# A nanobody against the helical face of valyl-tRNA synthetase

The surface covered by this nanobody was almost entirely helical, with methionines and aromatic side chains lying among charged and polar ones. It belonged to a Pseudomonas sequence annotated as valyl-tRNA synthetase, possibly a single domain. All structures and outcomes described here were computed, and none was measured in an experiment.

Target sequence: MRKTWIALMPLVIAGVAHSAQAKELATQDQYMCSWGAGTAARAQELKLSGVSLYAARQKIQVYKFAKSWMRMMALGITEQTYDSPSRFKPTAVRQSFYEDCVRYKLARK

Starting nanobody: DVQLVESGGGLVQPGGSLRLSCAASESIFKNNVMAWYRQGPGEQRELVAVISTGGRSSYADSVKGRFTISRDNAKNMVYLLMSNLRPEDTAVYYCNRFMSVPWGQGTQVTVSS

Predicted structure:
């Protein structure tokens, strides 16, 4: 699962929120939410497979992220996934994270 | 209906220090990664620091070595100790559960000579 954080990068640019007259999520934010959802799913896979949080964190800390915020985000997402008692499938975690992320990015003060 | 209350902001000179506090409801705080964010004039809100339930923290490069996030799990409190403040640290600071809504009112930090 060495390439999850890179490979999911470009694909989901659907302006799927157009029907509600909601603010359209910017392409950069769509990318961030898709990337974060993939990260959450990966963390859930590791958790359900019995990989310790320590080992999961070590994988993230040695990975060469393109931007410094990505490591900080990956660590935060992974910590939150492991702190949750949830045993949902990784695909459900991916979807739930993405939906929450879109809401988070669209929120104004 | 108050779920997040940030406090401790103010006006300081460059090089100064401030300690921000965040009181969160148990539903926001318990078993959640907590974070501080900031939003400068005309800028997007950015993540500054995170802290896990076990006390493991990480920081944005721009503040690493100058800011310290901490939490008191018994009191549902999160803190941000800011040292060696710079004009570019001027922002409204928000605390919240990591990557979540809604937001509190925030606390203004102004670093001005």

At the start, binder F98 and M99 in CDR3 covered a largely hydrophobic patch that included target M73, G76, I77 and F97. In CDR2, binder S52 and R56 met target E79, and binder T53 hydrogen-bonded to target D83. Each trial mutated the best design so far, called the baseline.

## The acidic edge and the hydrophobic patch

Trial 1, R56K/Y59M, gave a poorer predicted binder. Binder R56 had formed a salt bridge with target E79, whereas the shorter lysine hardly reached it. Binder position 59 only grazed target M72 before and after, so the lost bridge seemed the likelier cause.

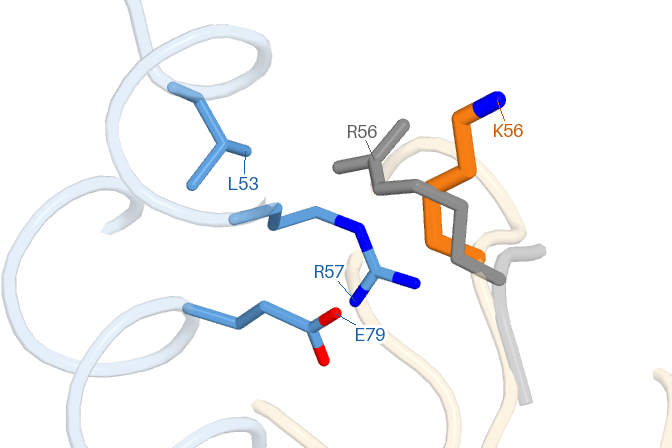
R56K beside target L53, R57 and E79, with the old side chain gray, the new one orange and target residues blue. Only one of the repeated predictions is pictured each time, with dashes for its possible hydrogen bonds; the description keeps to bonds found in a majority of the models.

In trial 2, V33I/S58Y/F98V was predicted to destabilize the complex greatly. Binder V33 had rested against target E79 and Q80, and binder F98 had spanned target M73, G76, I77 and Q80. The variant could not be placed reliably. Valine may have been too small to replace the ring, though the other mutations could also have contributed.

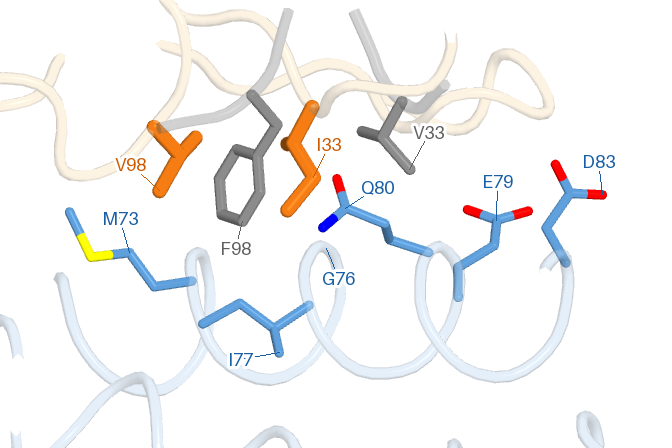
V33I and F98V with target M73, I77, E79 and Q80.

Trial 3, V33Q/F98S, was predicted to bind far more weakly. Again no dependable binding arrangement emerged. Both mutations put polar groups where nonpolar side chains had touched the target, and serine plausibly left the hydrophobic patch uncovered.

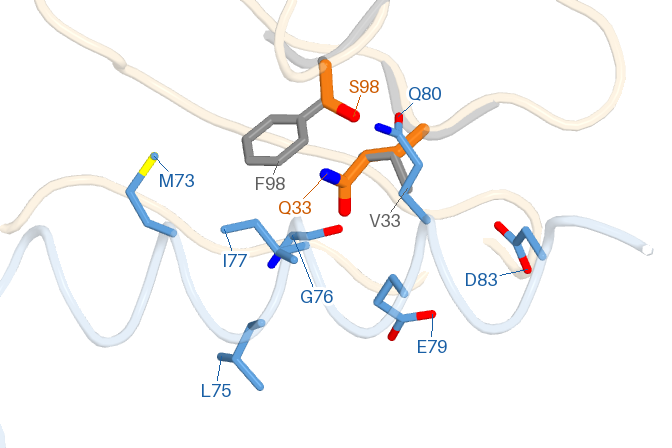
V33Q/F98S laid onto the earlier pose, near target M73, I77 and Q80.

Trial 4 introduced N32R/T53K, a better predicted binder that became the baseline. Binder N32 had scarcely reached target Q80, while the longer arginine hydrogen-bonded to it. Binder K53 lay against target D83 without threonine's hydrogen bond. Either the new bond or the extra positive charge near an acidic surface could have helped.

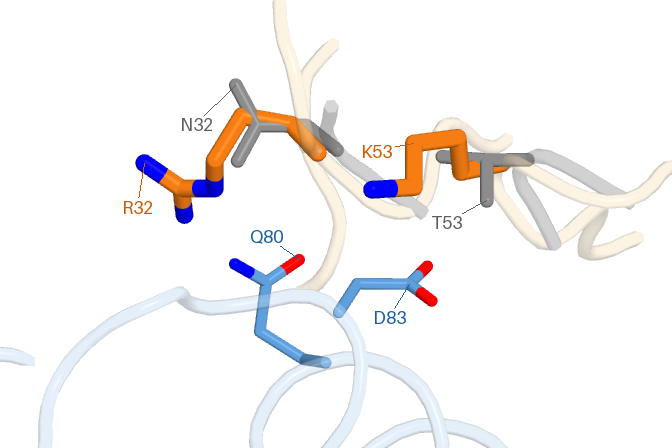
T53K and N32R with target Q80 and D83.

## CDR2 and target E79

With S52Q/S100G, trial 5 was predicted to bind much more weakly. Binder Q52 touched target E79 as serine had, and binder position 100 remained peripheral. However, binder R32 lost its bond to target Q80, and binder K53 left target D83, suggesting that the longer glutamine disturbed its neighbors.

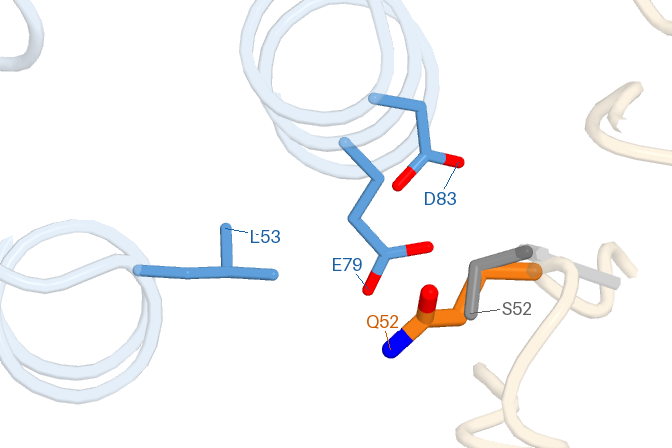
S52Q with target L53, E79 and D83.

Trial 6, S52H/R56Y/V101M, produced a far poorer predicted binder. Binder H52 hydrogen-bonded to target E79, binder Y56 bonded to target Q61, and binder M101 lay against target Y104 and A107. These gains apparently could not repay the loss of the salt bridge to target E79 and of the CDR1 contacts with target Q80.

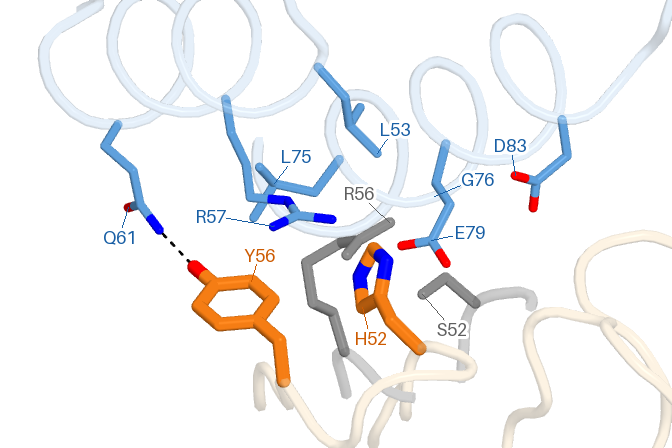
R56Y and S52H with target Q61, L75 and E79.

S52Q/N96D, in trial 7, was predicted to destabilize the complex severely. The nanobody shifted, and its new D96 hydrogen-bonded to target Y104 and paired with target R108. Meanwhile binder R32 and K53 lost the same contacts as in trial 5, which cast suspicion on the shared S52Q.

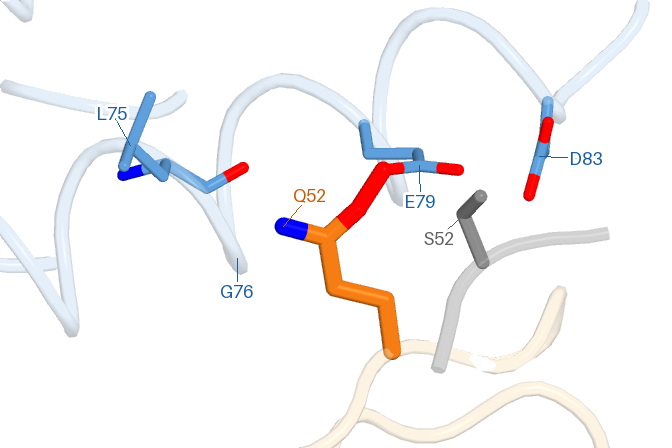
S52Q with target L75, G76, E79 and D83.

## CDR3 and the surface around target F97

Trial 8, S58T/M99P, was predicted to bind more weakly. Binder T58 gained contact with target M72. At binder position 99, proline kept target F97 and reached L106, but gave up methionine's contacts with target M73 and Y104. The compact ring may have covered too little of the patch in this setting.

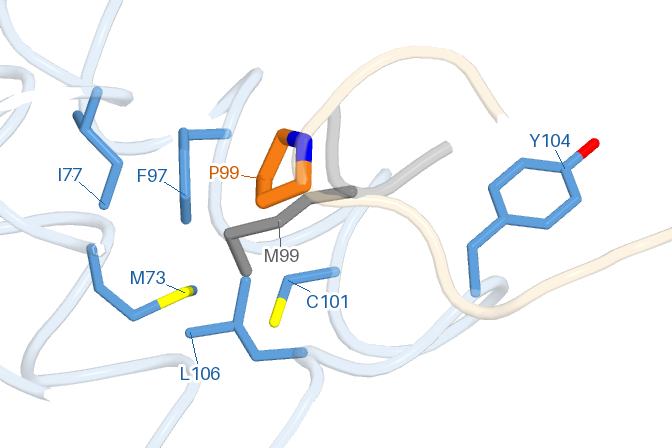
M99P with target M73, F97, Y104 and L106.

In trial 9, F98L/M99P/S100G was predicted to stabilize the complex, and all three mutations were carried forward. In a shifted pose, binder L98 retained target M73 and I77 and made a backbone hydrogen bond with target Q80. Binder P99 settled against target F97, D100 and C101, while binder R32 exchanged its bond to target Q80 for a salt bridge with target D100. Binder G100 made little contact. Since M99P had also appeared in trial 8, its value probably depended on context, perhaps a smaller neighbor on one side and a flexible glycine on the other.

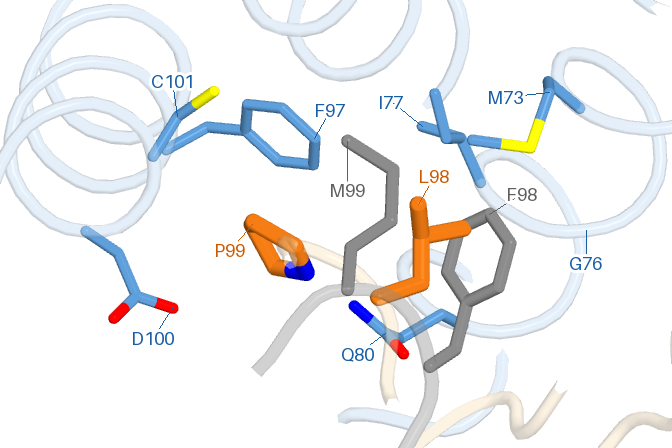
M99P and F98L with target M73, I77, Q80, F97 and D100.

Trial 10, N31Q/V50D/V101L, yielded a much poorer predicted binder. Binder V50 had pressed against target M72, which aspartate only brushed. Binder position 31 had contributed little, and binder L101 still touched target Y104. The likeliest cost was a carboxylate partly stripped of water beside a nonpolar surface.

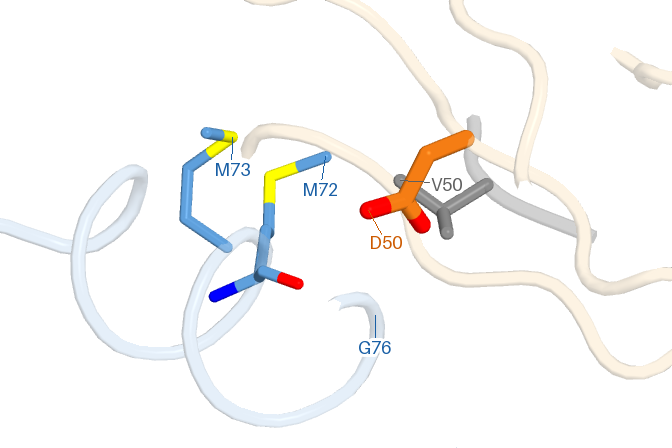
V50D with target M72, M73 and G76.

For trial 11, R97K/P99K/P102L, the prediction was far weaker binding. Binder R97 had paired with target D100, and binder P99 and P102 had rested on target F97 and Y104, respectively. No trustworthy pose remained to explain the result. Removing both prolines may have loosened the loop, and lysine at 99 would have brought charge to a largely hydrophobic site.

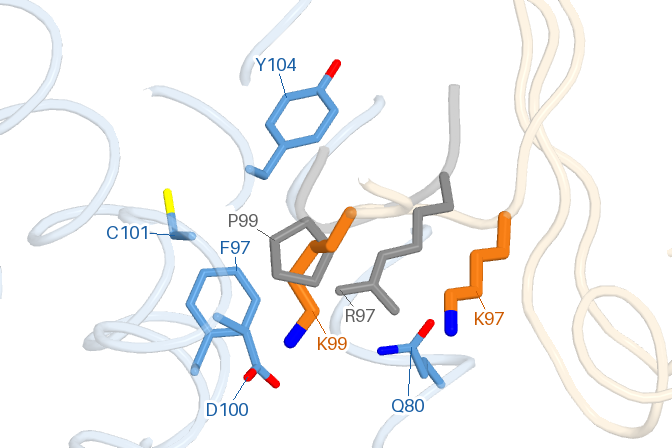
P99K and R97K with target F97, D100 and C101.

Trial 12, N31F/P99W, was predicted to destabilize the complex strongly. Binder position 31 stayed at the fringe. Binder W99 reached target G36 and M73 as well as F97 and C101, but binder L98 lost its backbone bond with target Q80, and binder V2 left target Y104. The bulky indole may have pushed the surrounding structure out of place.

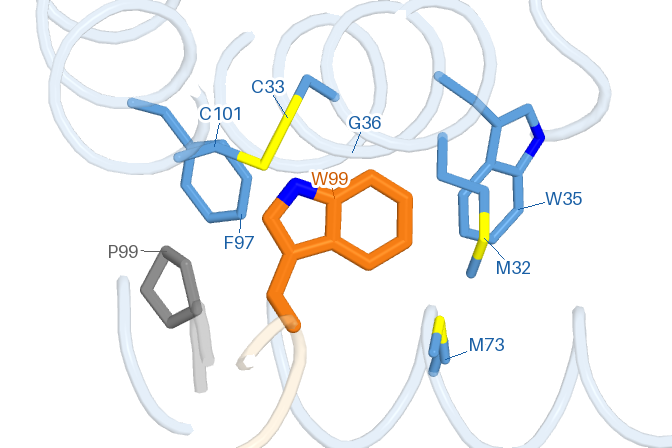
P99W with target G36, M73, F97 and C101.

N31Q/L98I left predicted binding essentially unchanged in trial 13, and the baseline stayed. Like leucine, binder I98 touched target M73 and I77 and kept the backbone bond with target Q80, while binder Q31 remained marginal. The patch appeared to accept either isomer.

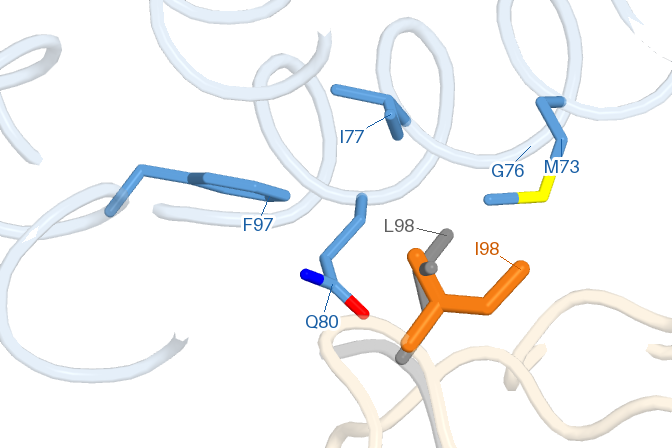
L98I with target M73, I77 and Q80.

## The charged flanks at target E79 and R108

Trial 14, S52L/R56K, was a poorer predicted binder. Both binder positions let go of target E79, giving up serine's hydrogen bond and arginine's salt bridge. As the pose shifted, leucine moved onto target M72, L75 and G76, and lysine onto target M72. Nonpolar contact seemed an inadequate substitute for the polar hold on the glutamate.

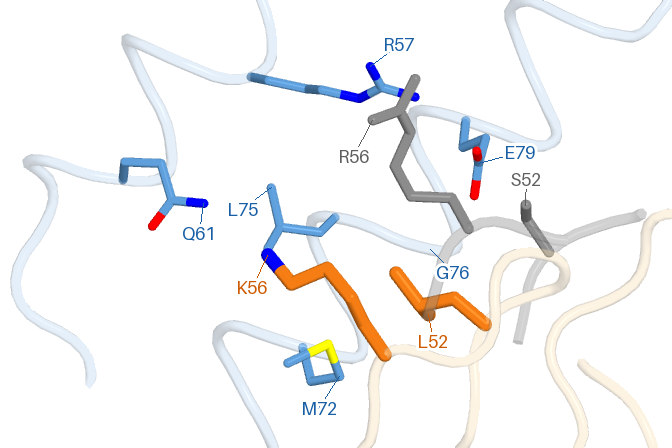
S52L/R56K with target M72, L75, G76 and E79.

In trial 15, N96D/V101P was predicted to bind more tightly and became the baseline. Binder N96 had lacked a steady partner, but in the shifted pose aspartate hydrogen-bonded to target Y104 and formed a salt bridge with target R108. Binder position 101 moved from target Y104 to Q28 and M32, adding a backbone hydrogen bond with target K105. Neither mutation was tested alone. Still, binder D96 had made the same contacts in trial 7, so a useful mutation may have been masked there by S52Q.

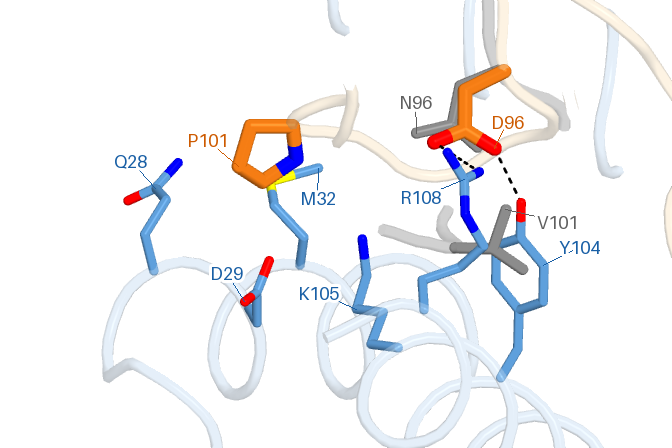
V101P and N96D with target Q28, M32, Y104, K105 and R108, the old binder laid onto the new pose.

## The CDR3 tip and target M73 and I77

Trial 16, I28Q/S52N/L98N, was predicted to destabilize the complex greatly. Binder Q28 still touched target Y104, while binder N52 hydrogen-bonded to the backbone of target G76 instead of to E79. Binder N98 kept target M73 but lost G76 and I77. Asparagine resembles leucine in shape, so its polarity was a plausible part of the cost.

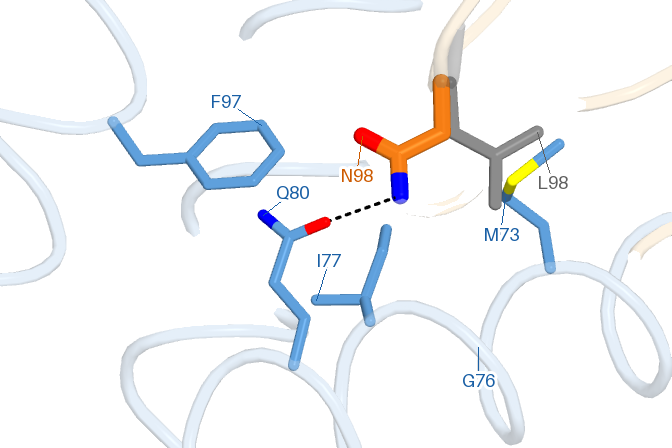
L98N with target M73, G76 and I77.

P99Y/P101I made trial 17 a far poorer predicted binder. Binder Y99 reached target M73 and I77, and binder I101 lay against target K105, but neither kept the prolines' contact with target M32. Binder V2 and I28 also came away from target Y104. The prolines had probably held a loop shape that supported the wider interface.

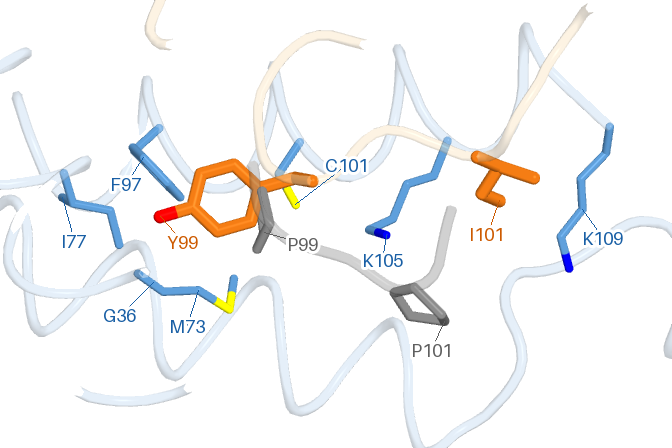
P99Y/P101I with target M73, I77, F97 and K105.

Trial 18, R32H/L98H, was predicted to bind more weakly. Binder H32, shorter than arginine and mostly neutral, lost the salt bridge with target D100. Binder H98 hydrogen-bonded to that aspartate but abandoned target M73, G76 and I77, while binder P99 left target F97 and C101. The new bond apparently did not offset these losses.

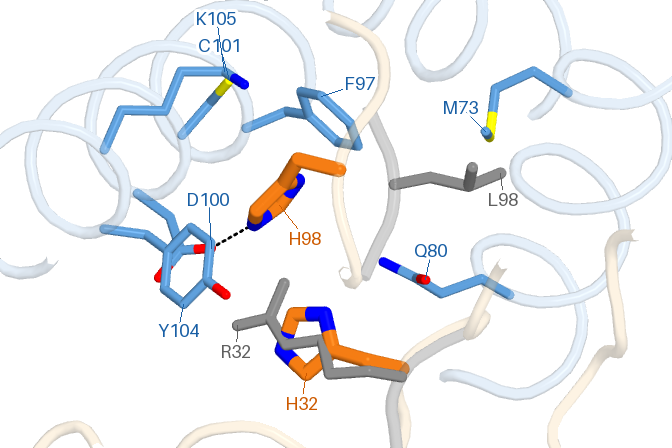
L98H and R32H with target M73, Q80, D100, C101 and Y104.

## The whole interface

The best design was the baseline from trial 15, carrying N32R/T53K/N96D/F98L/M99P/S100G/V101P. It was predicted to bind far more tightly than the starting nanobody, with a confidently modelled interface.

Final sequence: DVQLVESGGGLVQPGGSLRLSCAASESIFKNRVMAWYRQGPGEQRELVAVISKGGRSSYADSVKGRFTISRDNAKNMVYLLMSNLRPEDTAVYYCDRLPGPPWGQGTQVTVSS

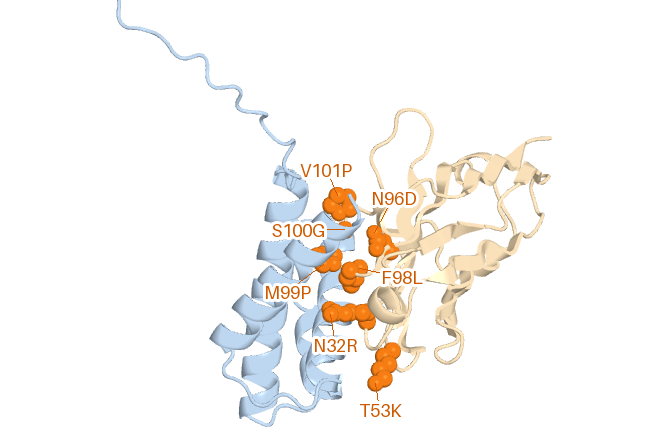
The final complex, with the target pale blue, the binder pale orange and side chains that differ from the start as orange spheres.

Because the mutations came in groups, the preferences of single positions remained inferences. At the center, the predictions favored leucine or isoleucine at binder position 98 over target M73 and I77, and nonpolar binder L47 and V50 against target M72. They also favored a compact proline-glycine-proline stretch at binder positions 99 to 101, which fitted against target M32 and F97 and made backbone hydrogen bonds with target K105.

Around that center, the predictions favored matched polar partners: binder R32 and R97 for target D100, binder D96 for target Y104 and R108, and a small serine at binder 52 with arginine at 56 for target E79. They disfavored designs that enlarged binder residue 52, replaced its R56, put a charge at 50, made 98 small or polar, or exchanged its established P99 for an aromatic or charged residue.